The starting design is an 81-residue helical minibinder set against an antitoxin from Brevibacterium. The structures and outcomes described here are model predictions, so experiments might show different effects on binding.

Target sequence: MTGSDSSRDDYSAGRRRSRRNSPNFDRENIREELARILQRAQAVASTPRDDFVAGAPSYDVASMVIIRLASLTERAEFAPWLDELTPMEVTAIRATRNIAAHAGYTAVNNEVFWNAVTVRVPEIIGRLLKH

Starting binder sequence: MEEDLSAAERLILALLSGKEEYTSELVNAALEMAFGGGEAEDDEDEELIMEVLEAVDEAESPEDLEERFEEIFRRARRRRR

The two are predicted to dock like this:
Amino acid sequence: MTGSDSSRDDYSAGRRRSRRNSPNFDRENIREELARILQRAQAVASTPRDDFVAGAPSYDVASMVIIRLASLTERAEFAPWLDELTPMEVTAIRATRNIAAHAGYTAVNNEVFWNAVTVRVPEIIGRLLKH
Amino acid sequence: MEEDLSAAERLILALLSGKEEYTSELVNAALEMAFGGGEAEDDEDEELIMEVLEAVDEAESPEDLEERFEEIFRRARRRRR
């Protein structure tokens, strides 16, 4: 019959919900992942191009760069960032992930893959970090 | 005149020819264009590039990928006529 219990409990219930899922918290998590991906792409760029072949450590790092970026584009909290990417960029990132994760569908030309990871991904992340 | 086609135009023509030996070249050229190196000439060409990339993203095996490319080739040849 009475509904006056809310005034006794308002201090603990309402503030916990709004603080846990703030857009600033999600934004910082996305930016941290973007920064980690960028750091790894730059690490690949610092290795000799001639060493960049399937089976090499730098190639494995490049594969992980693409896999992490593609996974990031699929997270719900990344949705506000998707407007900074074209549909073609998103699909290309995800297609490249499938080649990298499943190895052997077709040979990715090593120069194309190198350019994607060491030039294009940093440019894309730079655009995203300005968001 | 025959040599003044862009790399993107040569890719689209190779795709439309239906030659399966170009599978690796098709994928790599589509990735190159999508990552900002190419020129999208019209909506139909963009559609073909997207279909190639979507097939790569969705394929579960090399055989599945080849099957998807065959269907893309058939549709592209019909649309170009």
């Amino acid at each position: 019959m009475t509904g006056s219990d809310s005034s006794r409990d308002d201090y603990s219930a309402g503030r916990r919900r709004s603080r846990r899922n703030s857009p600033n918290f999600d934004r910082e998590n996305i930016r941290e992942e973007l920064a980690r991906i960028l750091q790894r792409a730059q690490a690949v760029a610092s290795t000799p191009r001639d060493d960049f072949v399937a089976g090499a450590p730098s190639y494995d790092v490049a594969s992980m760069v693409i896999i992490r970026l593609a996974s990031l584009t699929e997270r719900a909290e990344f949705a506000p960032w998707l407007d900074e990417l074209t549909p073609m960029e998103v699909t290309a990132i995800r297609a490249t992930r499938n080649i990298a994760a499943h190895a052997g569908y077709t040979a990715v030309n090593n120069e194309v893959f190198w350019n994607a990871v060491t030039v294009r991904v940093p440019e894309i992340i730079g655009r995203l970090l300005k968001h | 005149m025959e040599e003044d086609l862009s790399a993107a135009e040569r890719l689209i023509l190779a795709l439309l020819s239906g030659k399966e030996e170009y599978t690796s070249e098709l994928v790599n050229a589509a990735l190159e264009m999508a990552f900002g190196g190419g020129e999208a000439e019209d909506d139909e060409d963009e559609e073909l590039i997207m279909e190639v990339l979507e097939a790569v993203d969705e394929a579960e095996s090399p055989e599945d990928l080849e099957e998807r490319f065959e269907e893309i080739f058939r549709r592209a040849r019909r649309r170009r006529r």

The binder meets the target mainly through its second and third helices. On helix 2, S24 and N28 hydrogen bond to the backbone of a target loop, while L31, A34 and F35 lie against target helices. Helix 3 runs past target residues P87 to I99, presenting E46, I49, M50, L53, V56 and D57. The following loop and the start of helix 4 meet the target's Y105. Mutations always refer to the binder, and each mutant is made from the running best and compared with it.

## F35L and D57E

What happens when F35L in helix 2 is combined with D57E in helix 3?

The mutant ranks lower. F35 rests on the target's A92, I93, A116 and R120, with a backbone hydrogen bond to R120, whereas the smaller leucine keeps only the alanines. E57 forms a salt bridge with target R94, but approaches the like-charged target E74 and loses the backbone hydrogen bond to target N98. Either mutation could be responsible.

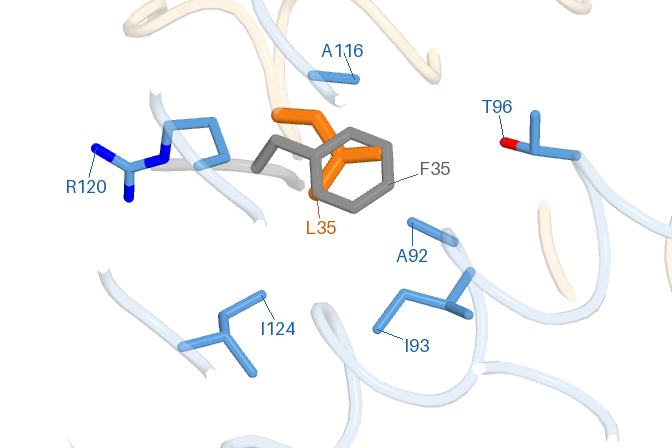
F35L near target A92, I93, A116 and R120, with the old side chain gray, the new one orange and target residues blue. Throughout, dashed lines are the polar contacts of just the one model drawn; the text goes by what most predictions agree on, which may be fewer bonds.

## L31M and M50I

How does the design respond to L31M in helix 2 together with M50I in helix 3?

This pair is expected to reduce affinity sharply. M31 leaves the target's A92 for a broader patch comprising T96, V108, V112, F113 and A116. Meanwhile the shorter, branched I50 keeps target M88 but gives up P87 and T91, and binder A59 loses its backbone hydrogen bond to target Y105. More contacts at one position do not guarantee a better interface.

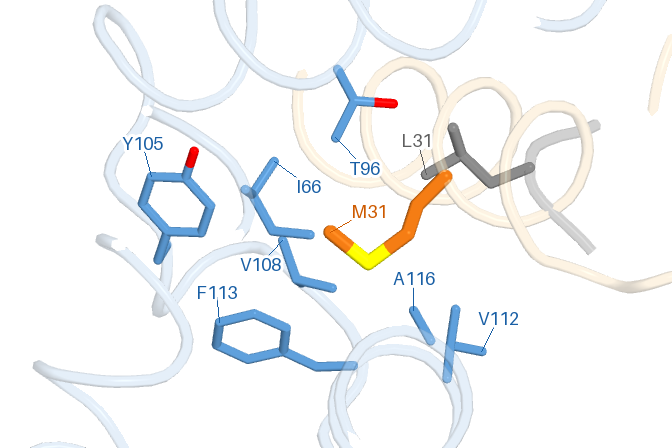
L31M among target T96, V108, V112, F113 and A116.

## L53R

What does L53R, in the middle of helix 3, do?

It ranks far lower. L53 sits against the target's small, nonpolar A92, and with arginine the model cannot place the binder reliably. A long, charged side chain probably finds neither room nor a polar partner here.

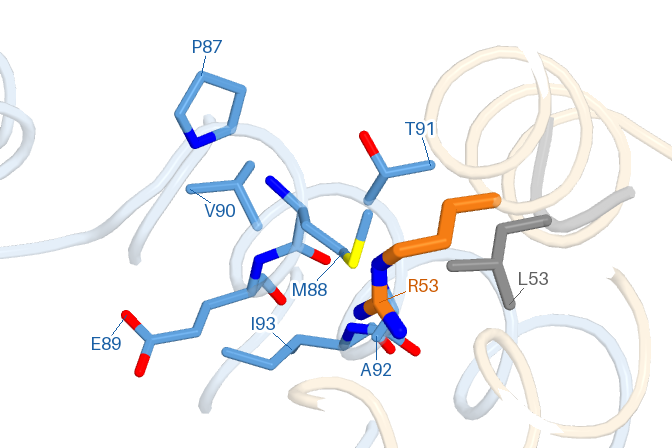
L53R laid onto the earlier pose, near target M88, T91 and A92.

## V27N

What follows from V27N in helix 2?

A large reduction in affinity is expected. V27 only grazes the target's I99 and T106, yet the mutant has no dependable binding mode. Such light contact hardly explains the result, though a polar amide may be costly to bury or may disturb the binder's own helical packing.

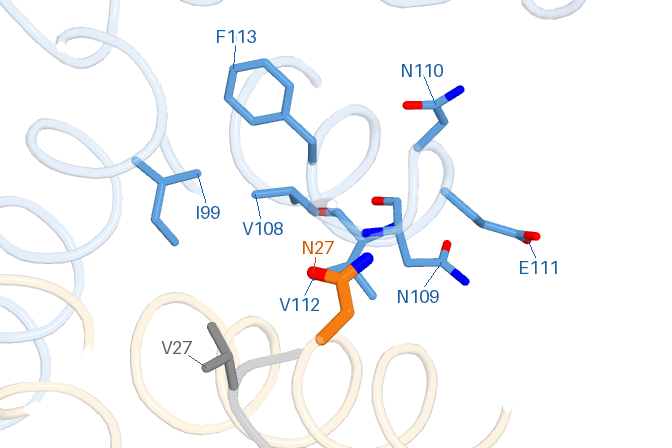
V27N laid onto the earlier pose, with target I99, V108 and V112.

## D57W

How does D57W, at the end of helix 3, compare?

The mutant ranks lower. Like aspartate, tryptophan lies against the target's R94 and A95 and makes a backbone hydrogen bond to N98, and binder L65 now also reaches target Y105. The contacts do not account for the drop, but removing a negative charge beside an arginine may contribute.

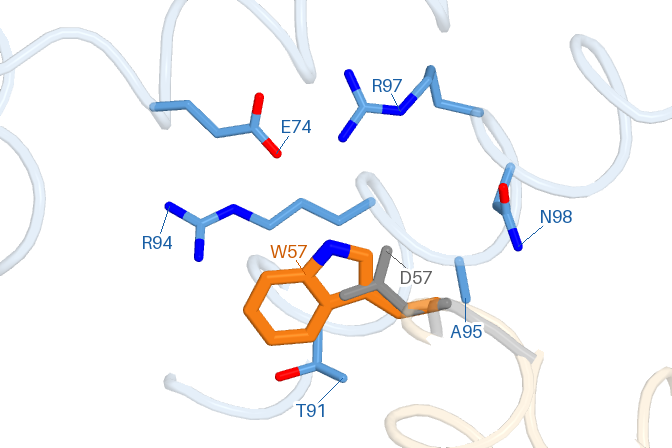
D57W beside target R94, A95, R97 and N98.

## N28R and D57S

What comes of pairing N28R in helix 2 with D57S?

Together they are expected to reduce affinity. N28 hydrogen bonds to the backbone of target N109 and touches V108, N109 and V112, of which arginine retains only V112. S57 stays against target R94 and A95 but loses the backbone bond to N98. Both sites give up a polar contact, and their effects cannot be separated.

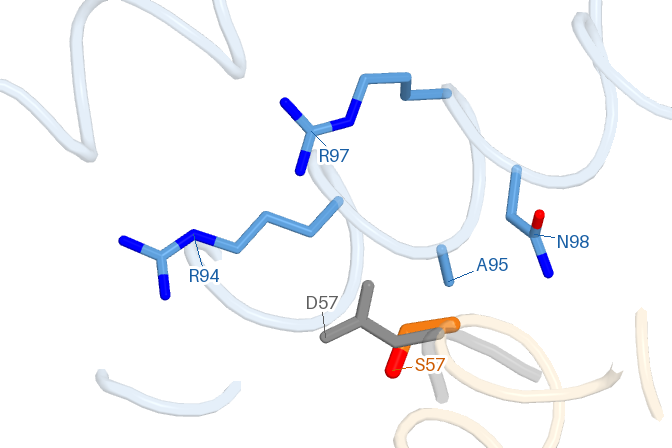
D57S beside target R94, A95, R97 and N98.

## E32Y and S61I

Where does a mutant with E32Y in helix 2 and S61I in the loop before helix 4 rank?

It ranks much lower. The original residues only brush the target, E32 at V112 and S61 at Y105, but their replacement leaves the binder's placement uncertain. Added bulk at either site might obstruct the fit.

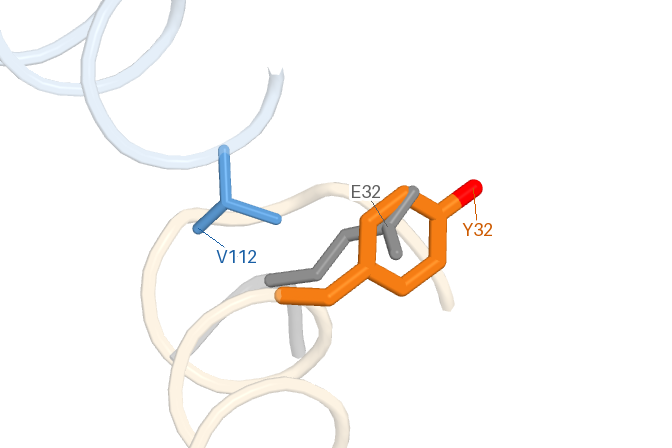
E32Y near target V112.

## L53F

What is the effect of L53F in helix 3?

It is expected to reduce affinity greatly. Leucine's seat against target A92 gives way to a complex the model cannot settle on. Since a nonpolar ring fares badly just as arginine does, size and shape probably matter here, and hydrophobicity alone is not enough.

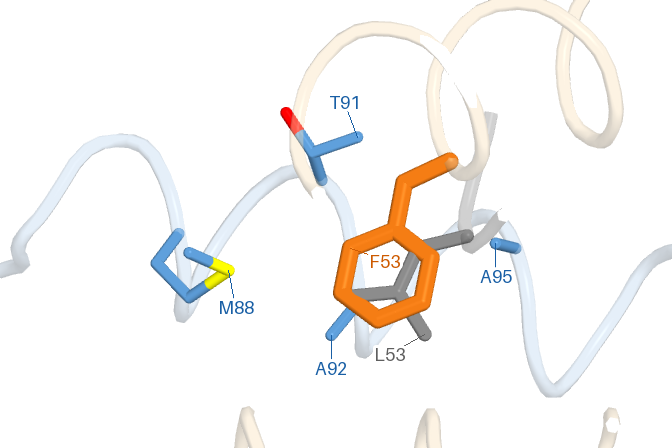
L53F near target M88, T91, A92 and A95.

## L31K

How does L31K in helix 2 fare?

This mutant ranks far lower. L31 contacts the target's A92, whereas lysine yields no trustworthy arrangement of the two proteins. The nearby surface is largely nonpolar, so burying a charge is a plausible cost. The earlier methionine mutant also ranks far lower, although it carries a second mutation.

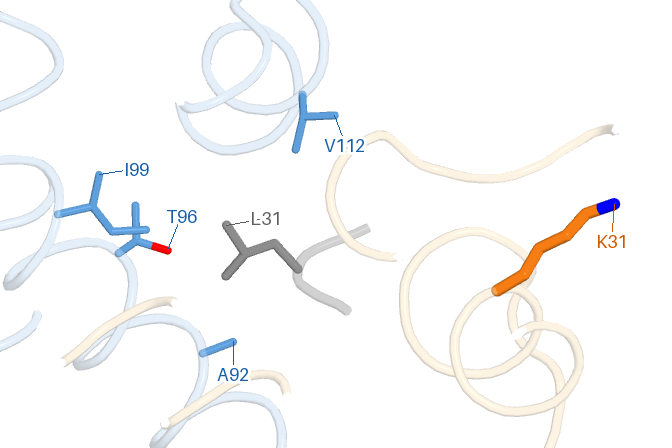
L31K laid onto the earlier pose, near target A92, T96, I99 and V112.

## M50N and P62M

What happens with M50N in helix 3 and P62M at the start of helix 4?

Affinity is expected to fall steeply. Methionine at 50 spans the target's P87, M88 and T91, while the short, polar asparagine only skims the last two. M62 trades proline's packing against target Y105 for a faint touch on A107, and binder A59 loses its backbone bond to Y105. Two patches thus loosen at once, and either could drive the result.

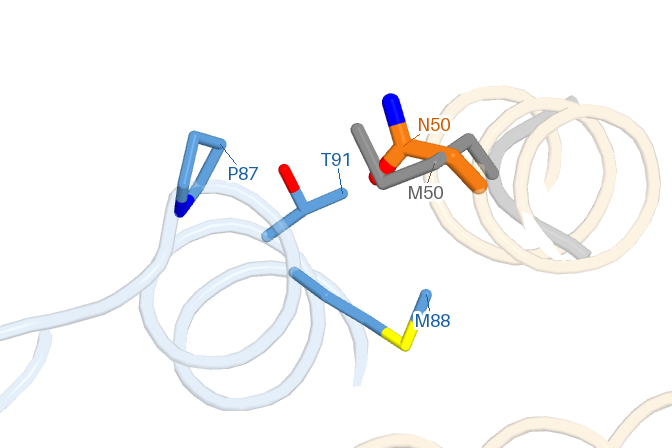
M50N near target P87, M88 and T91.

## E9L and S61G

What do E9L in helix 1 and the loop mutation S61G do together?

The mutant ranks higher and becomes the running best, so both mutations carry forward. Position 9 has no lasting contact with the target before or after. G61 turns serine's marginal contact with target Y105 into a backbone hydrogen bond, perhaps because glycine permits a closer approach or a different turn. That is the visible gain, but leucine could also help by stabilizing the binder, and neither mutation is tested alone.

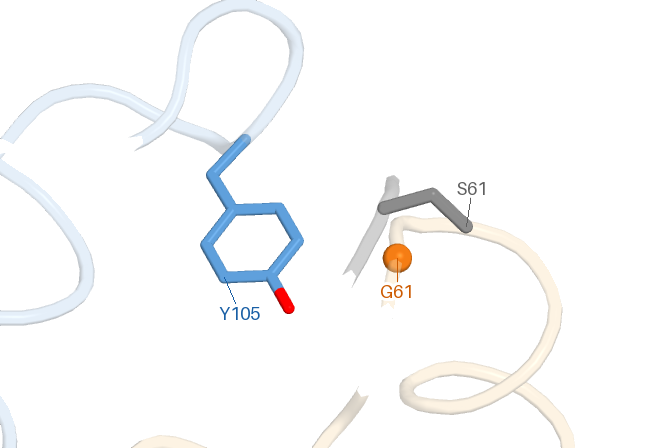
S61G beside target Y105.

## E41K and G61V

How does the running best take E41K, in the loop between helices 2 and 3, along with G61V?

The pair is expected to reduce affinity substantially. E41 has no regular partner on the target, G61 makes its backbone bond to target Y105, and the mutant cannot be positioned with confidence. Branched valine may block the turn that glycine allows, though the charge reversal could matter too.

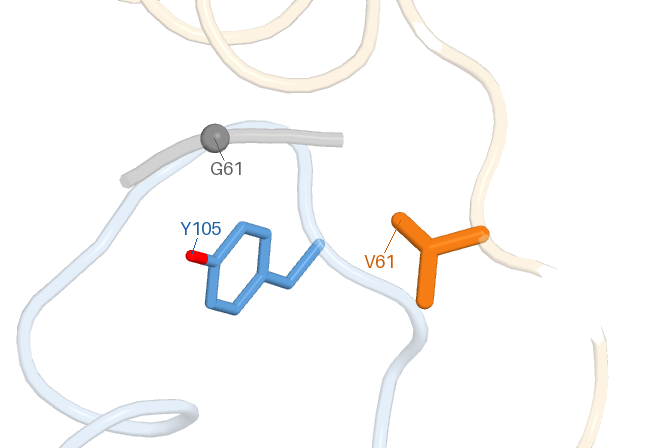
G61V laid onto the earlier pose, beside target Y105.

## E32Q and G61L

What results from E32Q in helix 2 combined with G61L?

It ranks far lower. E32 lightly touches target V112 and G61 bonds to target Y105, but no reliable complex emerges after the changes. Isoleucine, valine and leucine at 61 all appear in mutants with large losses. This suggests little room for bulk, although each comes with another mutation.

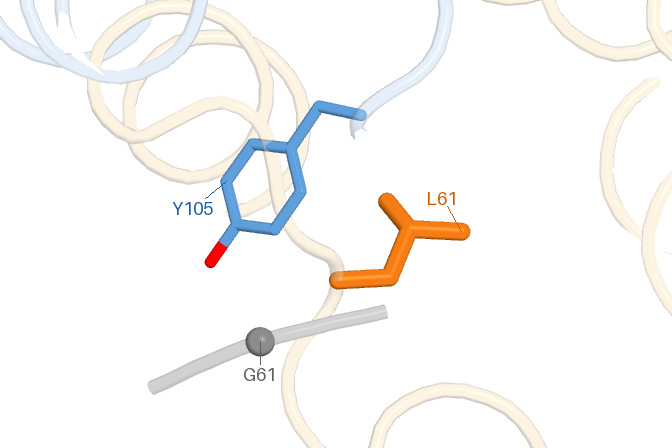
G61L laid onto the earlier pose, beside target Y105.

## F35W

What does F35W in helix 2 do on its own?

It is expected to enhance affinity, and it joins E9L and S61G in the new running best. Tryptophan keeps phenylalanine's contacts with target A92, I93, A116 and R120 and extends to I66 and V121. It also adds a hydrogen bond to target T96 and a backbone bond to N115. The larger ring probably fills the pocket better, while its NH offers a donor that phenylalanine lacks.

The neighbors adjust as well. Binder V27 now rests on target I99, and L53 exchanges target T91 for A95. L31 leaves target A92, and D57 loses its backbone bond to target N98.

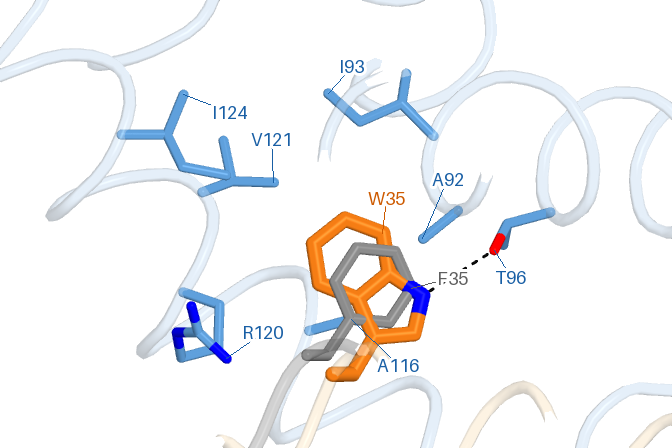
F35W among target A92, I93, T96, A116, R120 and V121.

## V56M and P62E

How do V56M in helix 3 and P62E in helix 4 compare with the running best?

They rank about the same and are not kept. M56 preserves valine's packing on target A95 and I99 and its backbone bond to N98. E62 swaps packing on target Y105 for a hydrogen bond to the backbone of T106, a residue that binder S24 now also bonds to. However, W35 loses its bond to target N115, and L53 shifts from target A92 and A95 to T91. The gains and losses may simply cancel.

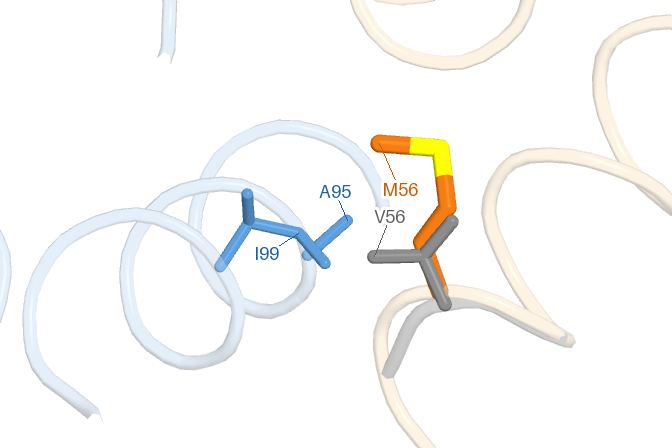
V56M against target A95 and I99.

## D57E

What is the effect of D57E by itself?

It is expected to reduce affinity. Glutamate keeps the charge but reaches farther, retaining target R94, losing A95 and nearing the negative E74. Binder S24 gains a bond to target T106, but W35 loses its bond to target N115 and L53 moves off target A92 toward T91. The extra length seems to fit this site less well.

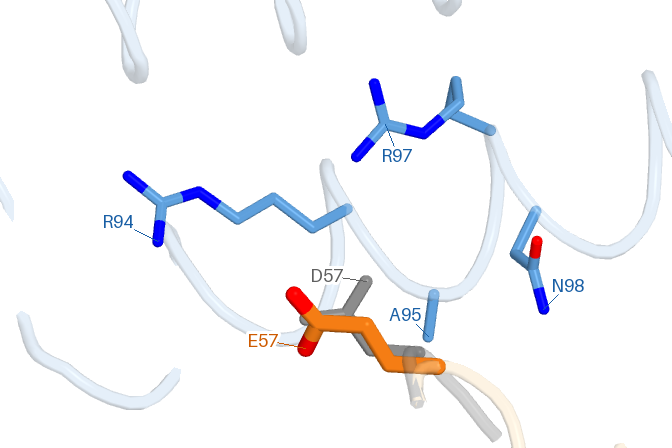
D57E beside target R94, A95, R97 and N98.

## D57E and A76Y

What happens when D57E is accompanied by A76Y in helix 4?

This mutant ranks lower. Position 76 makes no consistent target contact as either residue. E57 forms a salt bridge with target R94 and a backbone bond to N98, yet again loses A95, while L53 again slips from target A92 toward T91. No approach to target E74 appears this time, so repulsion alone is unlikely to explain glutamate's results.

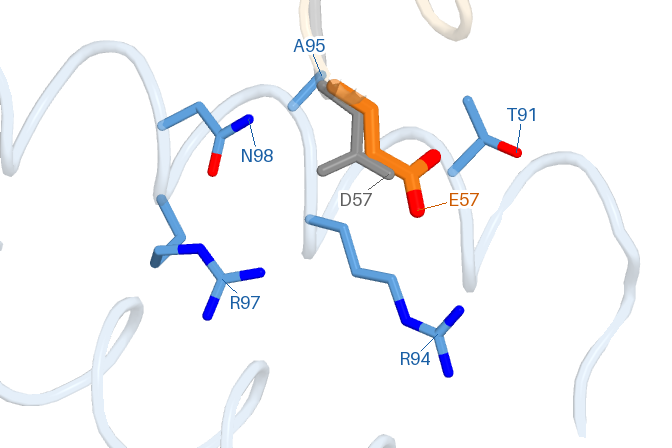
D57E near target T91, R94, A95 and N98.

## The resulting design

The best design overall carries E9L, S61G and F35W. It ranks higher than the start, and its interface is predicted with confidence.

Final binder sequence: MEEDLSAALRLILALLSGKEEYTSELVNAALEMAWGGGEAEDDEDEELIMEVLEAVDEAEGPEDLEERFEEIFRRARRRRR

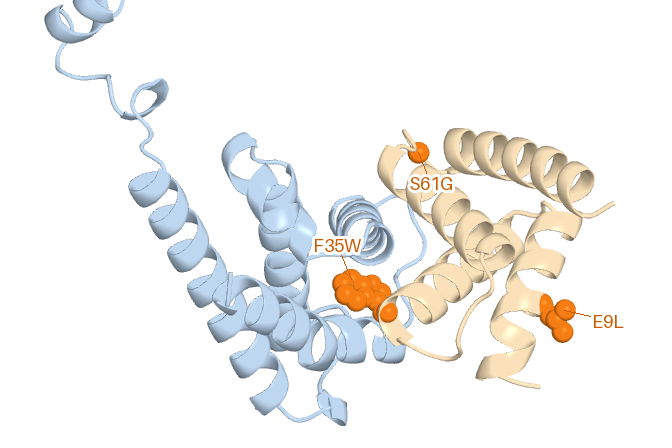
The final complex, with the target pale blue, the binder pale orange and side chains that differ from the start as orange spheres.

## What this target wants

The predictions favor a large aromatic anchor at binder position 35, with tryptophan packing between the target's I66, A92, I93, A116, R120 and V121 and bonding to T96. Around it they favor modest nonpolar side chains: V27 on target I99, L31 on target V108, and L53 on target A92 and A95. Mutants that keep the long, flexible M50 across target P87, M88 and T91 also do better, although that evidence comes from paired mutations.

At the edges, the preferred arrangement has N28 bonding to the backbone of target A107 and N109, a short acidic D57 beside target R94, and G61 bonding to target Y105, with the support for N28 and G61 again coming from pairs. Positions 56 and 62 appear to allow some variation.

The predictions argue against a charge at 31, asparagine at 27, arginine or phenylalanine at 53, larger residues at 57 and, less certainly, bulk at 61. Added contacts, even a salt bridge, do not by themselves mean higher predicted affinity.